Researcher: The target is a TIGR02301 family protein from Devosia.

Target sequence: MLAKTLAPLFLTLTLTAPALAIDPPYQRQMERLAEVMGSLYYLQPLCKAGSEDWRAQMSELITLDEPDEDRRQRLAGAFNSGYTGFSRLHRQCTSASREALTRLLVEAQQLVRSIHTRFAE

Starting nanobody sequence: QWQLVESGGGLVQAGGSLRLSCTASGFTFSKASMGWYRQTAGNEREWVALILPGALTSYADSVKGRFTISRDNAKNTVYLQMNSLKPEDTAVYYCTAVVRPPGSRRFEEYWGQGTPVTVSS

The two are predicted to dock like this:
Amino acid sequence: MLAKTLAPLFLTLTLTAPALAIDPPYQRQMERLAEVMGSLYYLQPLCKAGSEDWRAQMSELITLDEPDEDRRQRLAGAFNSGYTGFSRLHRQCTSASREALTRLLVEAQQLVRSIHTRFAE
Amino acid sequence: QWQLVESGGGLVQAGGSLRLSCTASGFTFSKASMGWYRQTAGNEREWVALILPGALTSYADSVKGRFTISRDNAKNTVYLQMNSLKPEDTAVYYCTAVVRPPGSRRFEEYWGQGTPVTVSS
């Protein structure tokens, strides 16, 4: 079966791979942006503060970046961590929730600039 | 081969408006991060605005609230709506694209030829 042939190729790669796949220079910023999007995915509906589909925006970011499976999993994990972290702390929309929402939107814009700049590195 | 063709520049009175357009070809526009930079004589290029695939945008502080970047993937076009123009906005405006070409592991950065904007007092 085709999966069997792929599995031996992975094993062969482990025998010859001292040259590890290195994260791109923007990986940390990308993970933080994913986390911010997950947080906004929770907070925006909670506070009725817009209709942006942050899950769809995360998918578009993945389309741009075309990450390998390991990086994709870390980005998905960061998104989920942002969502769950805020769902534990903000059960209702309070002034603290709106302040966090504002700060996260500003941070998202700063990360977009930083990541774009580092794509060309 | 790729192209970026800017249009919409010209002479305008302070307080006026212009809409710049940049039409792209030779790459998958919907997967590109698009942007605008500007340059005055004797100075380095200044970032103005960025738009990732989807709706994520970022603006330089000097243009926030006055300029709006948008994209139309069906027309392969990115726009810069410039309102409340000031003499300080006088510059050559460059369209940029950051995209991963098919089969490449690297992002490439493409630049248009520029469109001059003059804002008179």

Modeller: All structures and binding outcomes here are computed predictions, not measurements.

Researcher: The first trial is L50R+A55P+S58R, in the binder's CDR2. What happens?

Modeller: The predicted effect is strongly negative. Originally, L50 rests against target R113 and H116, A55 makes a backbone hydrogen bond to target Q57, and S58 bonds to the backbone of target Q109. The variant has no reliable pose. Two arginines near target R113 may be repelled, but no edit is isolated.

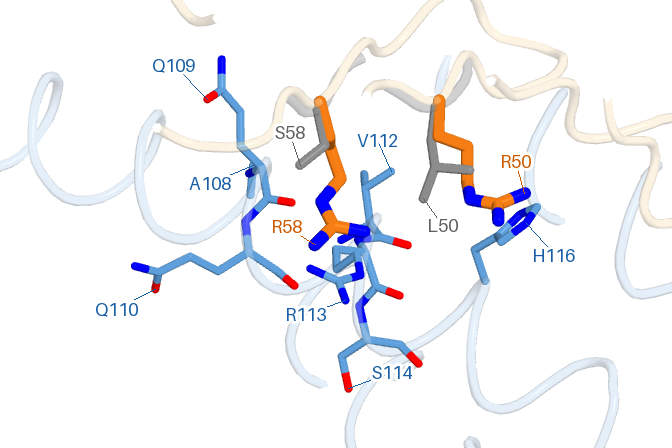
S58R and L50R overlaid on the earlier pose near target Q109, R113 and H116, with old side chains gray, new ones orange and target residues blue. In every panel, a dashed line is a polar contact in that particular model; the discussion ignores those that don't recur across predictions.

Researcher: What about V98P, in CDR3?

Modeller: It is predicted to impair binding severely. Valine lies against target H116 and F119, while the proline variant cannot be placed confidently. Proline restricts the backbone and lacks an amide hydrogen, so it may distort the loop's base.

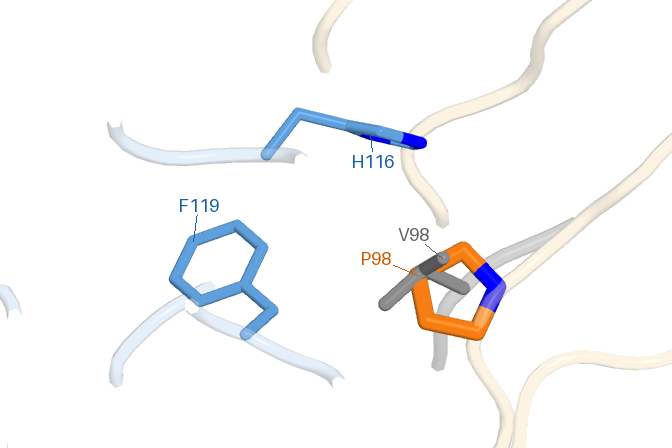
V98P overlaid on the earlier pose, beside target H116 and F119.

Researcher: And L52R+P53T+V98P?

Modeller: The predicted effect is again strongly negative. Binder L52 and P53 normally meet target V112 and L64, and no dependable pose emerges here. Polar replacements may suit that hydrophobic surface poorly, though V98P alone could explain a large loss.

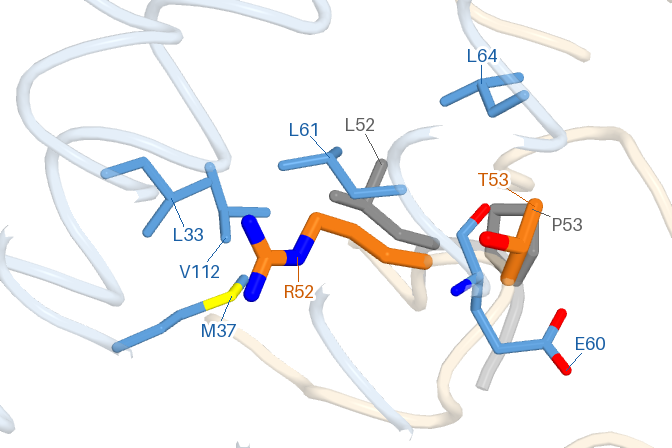
L52R and P53T overlaid on the earlier pose, near target L61, L64 and V112.

Researcher: What does L52R do by itself?

Modeller: Alone, it is predicted to impair binding greatly. Leucine's contact with target V112 gives way to an uncertain pose. Burying a long, charged side chain against nonpolar helix residues is probably costly.

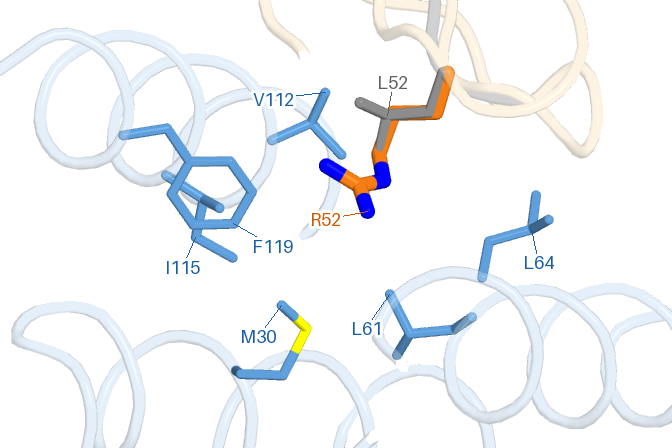
L52R among target L61, V112, I115 and F119.

Researcher: How does G54T+L56M+F107D fare?

Modeller: Its predicted effect is very negative. In CDR2, G54 grazes target Q57 and E60, and L56 nestles against target M37, W54 and V112. In CDR3, F107 meets target Y26, L64 and F119. Aspartate seems a poor substitute for that ring, but with combined edits and no trustworthy pose, the cause stays open.

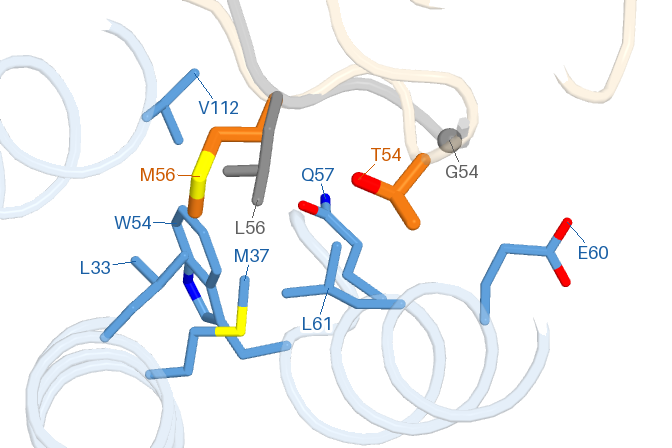
L56M and G54T near target M37, W54, Q57 and E60.

Researcher: What follows from R100V, in CDR3?

Modeller: A large negative effect is predicted. Arginine forms salt bridges with target D65 and E66 and hydrogen-bonds to the backbone of D65. Valine's side chain can do neither, which may be why the variant finds no convincing pose.

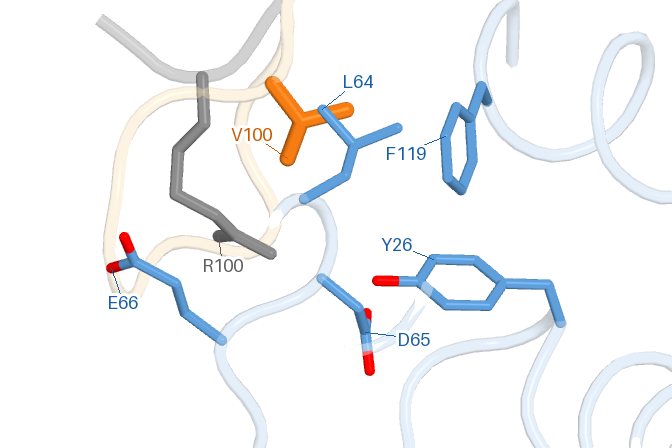
R100V beside target Y26, D65 and E66.

Researcher: Next comes S33G+M34L+E108R, spanning CDR1 and CDR3.

Modeller: This is predicted to improve binding greatly, and it replaces the starting sequence as the working design. Serine's hydrogen bond to target H116 goes, leaving G33 just brushing target H116 and F119. L34 now grazes H116, while binder position 108 has no steady contact before or after.

Binder L52 gains packing against target L61 and I115, and binder K31 moves its packing from target T63 to E66. Binder V98 and F107 lose target H116 and L64, respectively. Glycine may let the surfaces settle differently, but the credit belongs to the whole set.

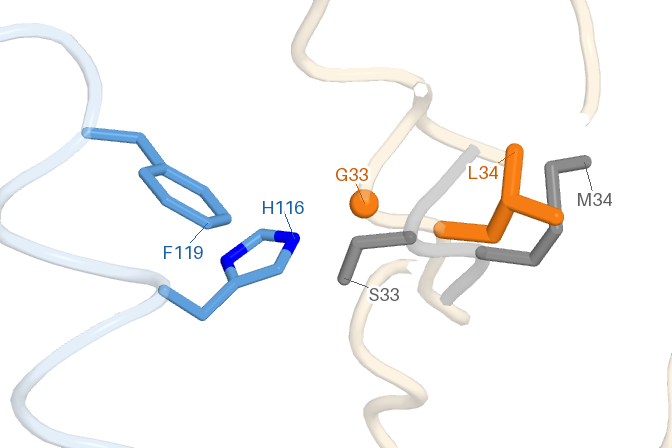
S33G and M34L beside target H116 and F119.

Researcher: On that background, what does V98K do?

Modeller: The predicted effect is positive, and K98 joins the working design. Valine packed only against target F119. Lysine lies along target H116, F119 and A120 and hydrogen-bonds to the backbones of H116 and T117. Binder L34 also gains a backbone hydrogen bond to H116. Lysine plausibly suits this helix end, its hydrocarbon stem packing while its amine reaches exposed carbonyls.

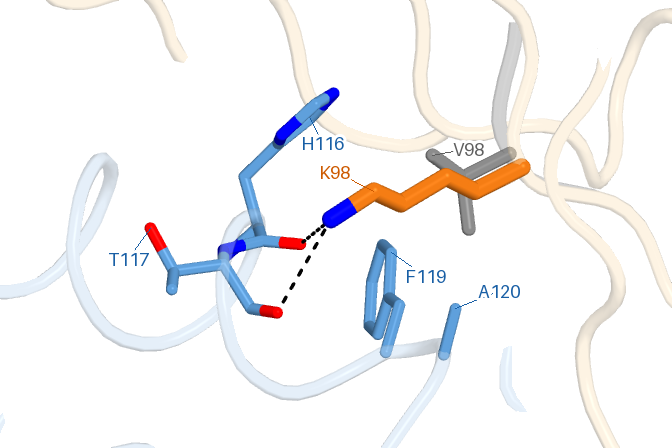
V98K with target H116, T117, F119 and A120.

Researcher: What about G33S+L34M+K98V?

Modeller: These reversions are predicted to impair binding sharply. S33 regains its bond to target H116, but the hydrogen bonds from binder positions 34 and 98 disappear, and binder L52 and P53 lose target F119. E108R remains, so it apparently cannot sustain the gains alone.

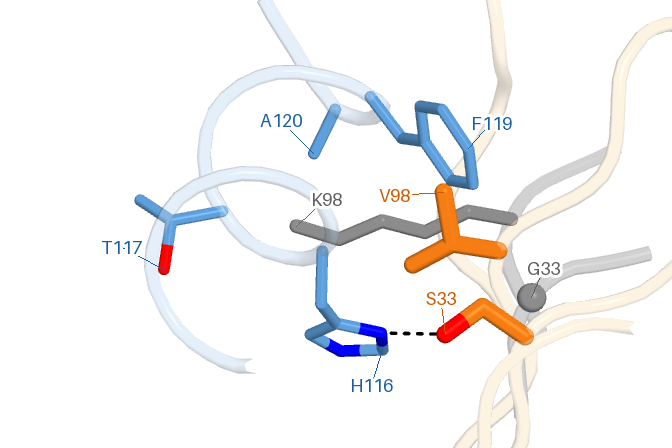
K98V and G33S near target H116, T117 and F119.

Researcher: And L56K, in CDR2?

Modeller: The predicted effect is heavily negative. In the working design, leucine sits against target M37, W54 and Q57; with lysine, the pose is unresolved. This largely hydrophobic patch probably offers little compensation for stripping water from a charge.

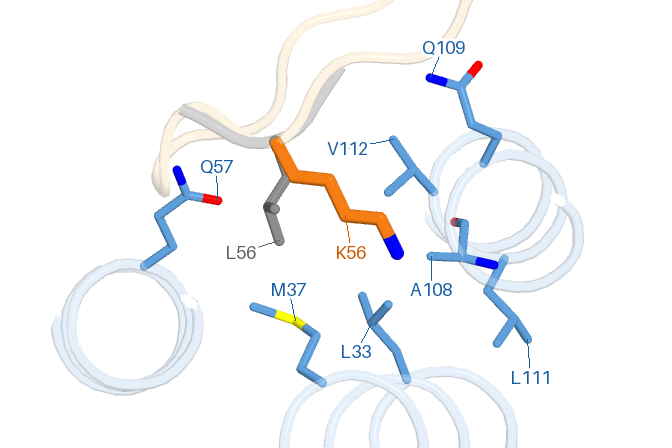
L56K overlaid on the earlier pose, near target M37, Q57 and V112.

Researcher: How does G33S+L34I+K98Q compare?

Modeller: It is predicted to impair binding. S33 bonds to target H116, but I34 loses the backbone bond to that residue. Q98 keeps packing against target H116 and F119 without lysine's hydrogen bonds. New bonds from binder T57 and S58 to target Q109 seem insufficient compensation.

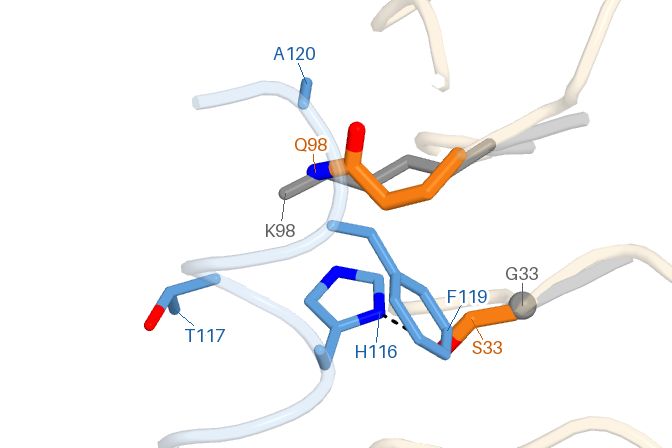
K98Q and G33S beside target H116, F119 and A120.

Researcher: What happens with K98Y alone?

Modeller: Its predicted effect is negative. Tyrosine hydrogen-bonds to target H116 and packs against it and F119, but lysine's links to target T117 and A120 vanish. The pose shifts, and binder L34 loses its backbone bond. A rigid ring may fit the helix end less well than flexible lysine.

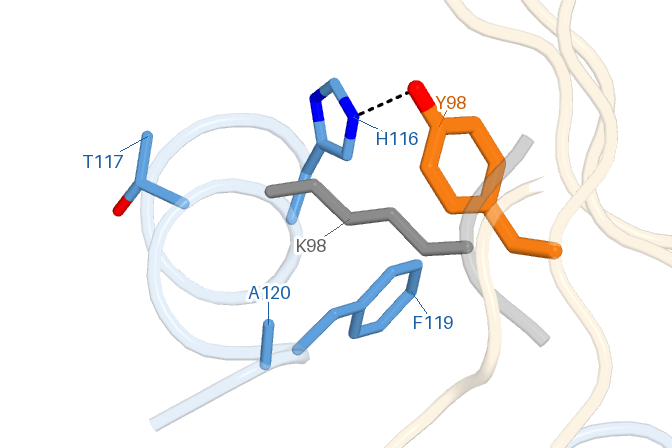
K98Y with target H116, T117, F119 and A120.

Researcher: And G54P, in CDR2?

Modeller: That edit is predicted to impair binding substantially. Glycine only skims target E60 and L64, whereas proline packs against target Q57 and E60. However, binder K31, L52 and P53 lose packing against target E66, L61 and F119, respectively. Consecutive prolines may force an unsuitable turn, gaining local contact at the expense of others.

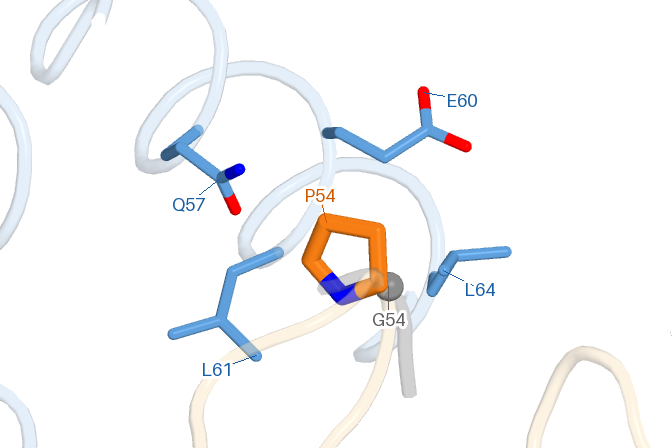
G54P near target Q57, E60, L61 and L64.

Researcher: What does G33V do in CDR1?

Modeller: The predicted effect is strongly negative. Valine packs against target L64, H116 and F119, where glycine made little contact. Yet the pose shifts, costing binder K31 its salt bridge to target E66 and binder L34 its bond to H116. The branched side chain may act as a wedge.

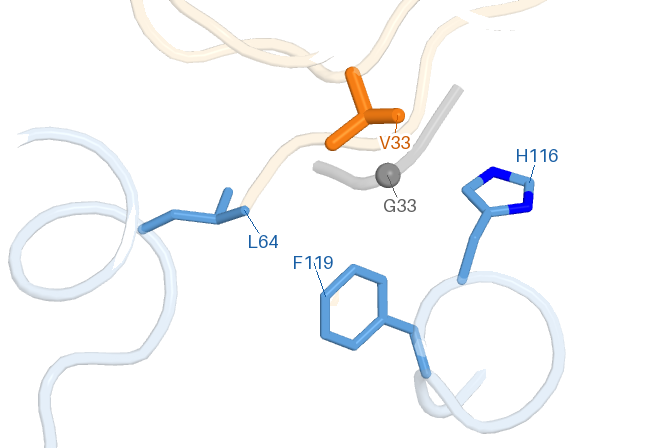
G33V beside target L64, H116 and F119.

Researcher: How about Y59N+R100K+F107L?

Modeller: Together they are predicted to impair binding. In CDR2, N59 loses the backbone bond to target Q109. K100 holds none of arginine's contacts with target Y26, D65 and E66, and L107 keeps target F119 but loses Y26. Charge alone may be insufficient at binder position 100, though this trial cannot apportion the loss.

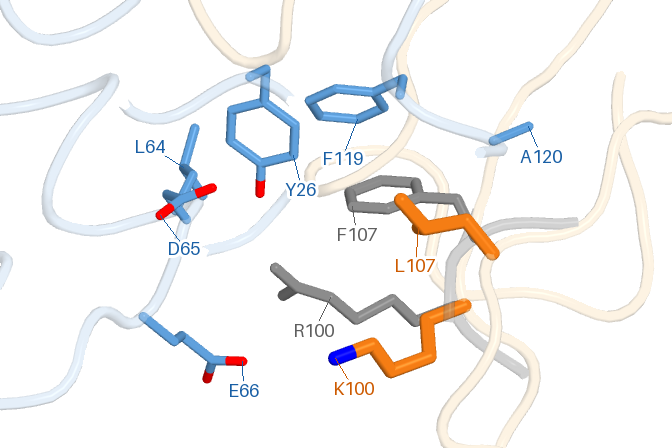
F107L and R100K near target Y26, D65, E66 and F119.

Researcher: What comes of A55K+S58Q+F107I?

Modeller: A strongly negative effect is predicted. Beforehand, A55 lightly touches target Q57 and E60, S58 fits against target Q109 and V112, and F107 meets target Y26 and F119. Crowding in CDR2 or lost aromatic packing could matter, but there is no reliable new pose to tell.

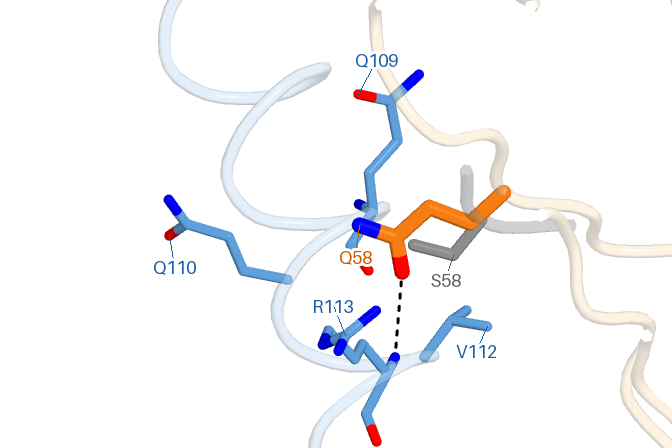
S58Q beside target Q109, V112 and R113.

Researcher: And T57S+S58A+R100Y?

Modeller: The combination is predicted to impair binding severely. S57 gains a backbone bond to target Q109, while A58 keeps its packing but loses serine's bond there. Y100 makes no steady contact, giving up the salt bridges to target D65 and E66. That echoes R100V, although the other edits may contribute.

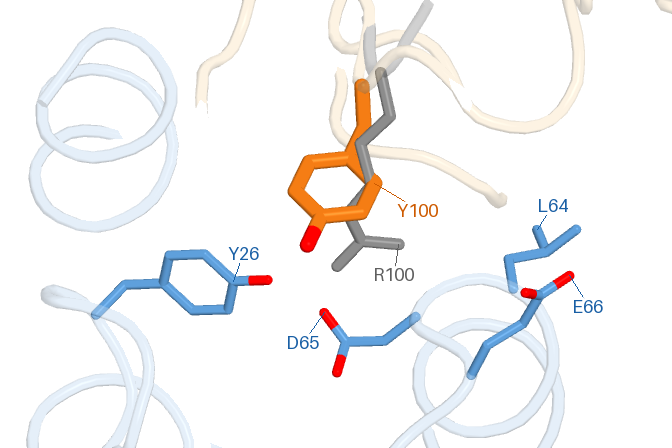
R100Y near target Y26, D65 and E66.

Researcher: Which design is best overall?

Modeller: The working design carrying S33G+M34L+V98K+E108R. It is predicted to improve binding greatly over the start, with a confidently modelled interface.

Final sequence: QWQLVESGGGLVQAGGSLRLSCTASGFTFSKAGLGWYRQTAGNEREWVALILPGALTSYADSVKGRFTISRDNAKNTVYLQMNSLKPEDTAVYYCTAKVRPPGSRRFREYWGQGTPVTVSS

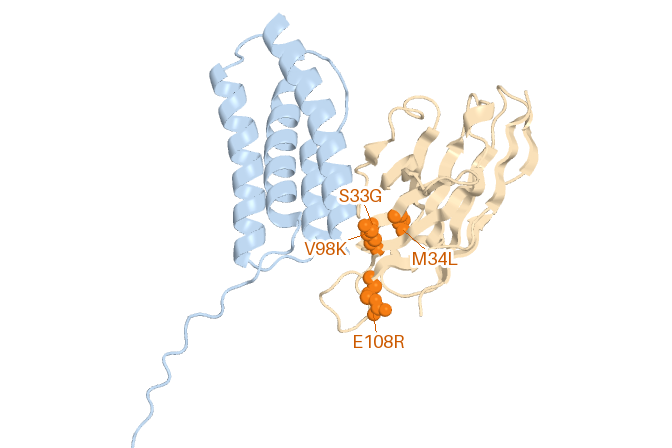
The final complex, with the target pale blue, the binder pale orange and side chains that differ from the start as orange spheres.

Researcher: What does this target want from a binder?

Modeller: The predictions favor hydrophobic CDR2 side chains against the target's helices: binder L52 at L61, V112 and I115, and binder L56 at M37 and W54. Binder W47, L50, P53 and F107 extend the packing, and S58 and Y59 bond to target Q109, though none of these is tested alone.

They also favor positive side chains with specific partners: binder R100 at target D65 and E66, supported by binder K31, and binder K98 at the backbones of target H116 and T117. Glycine at binder position 33 appears to leave room for neighboring L34 to reach H116.

They disfavor positive charge at binder positions 52 and 56, proline at 54 or 98, bulk at 33, and replacing R100. An added local contact is a poor guide to predicted binding when it comes at the cost of contacts elsewhere.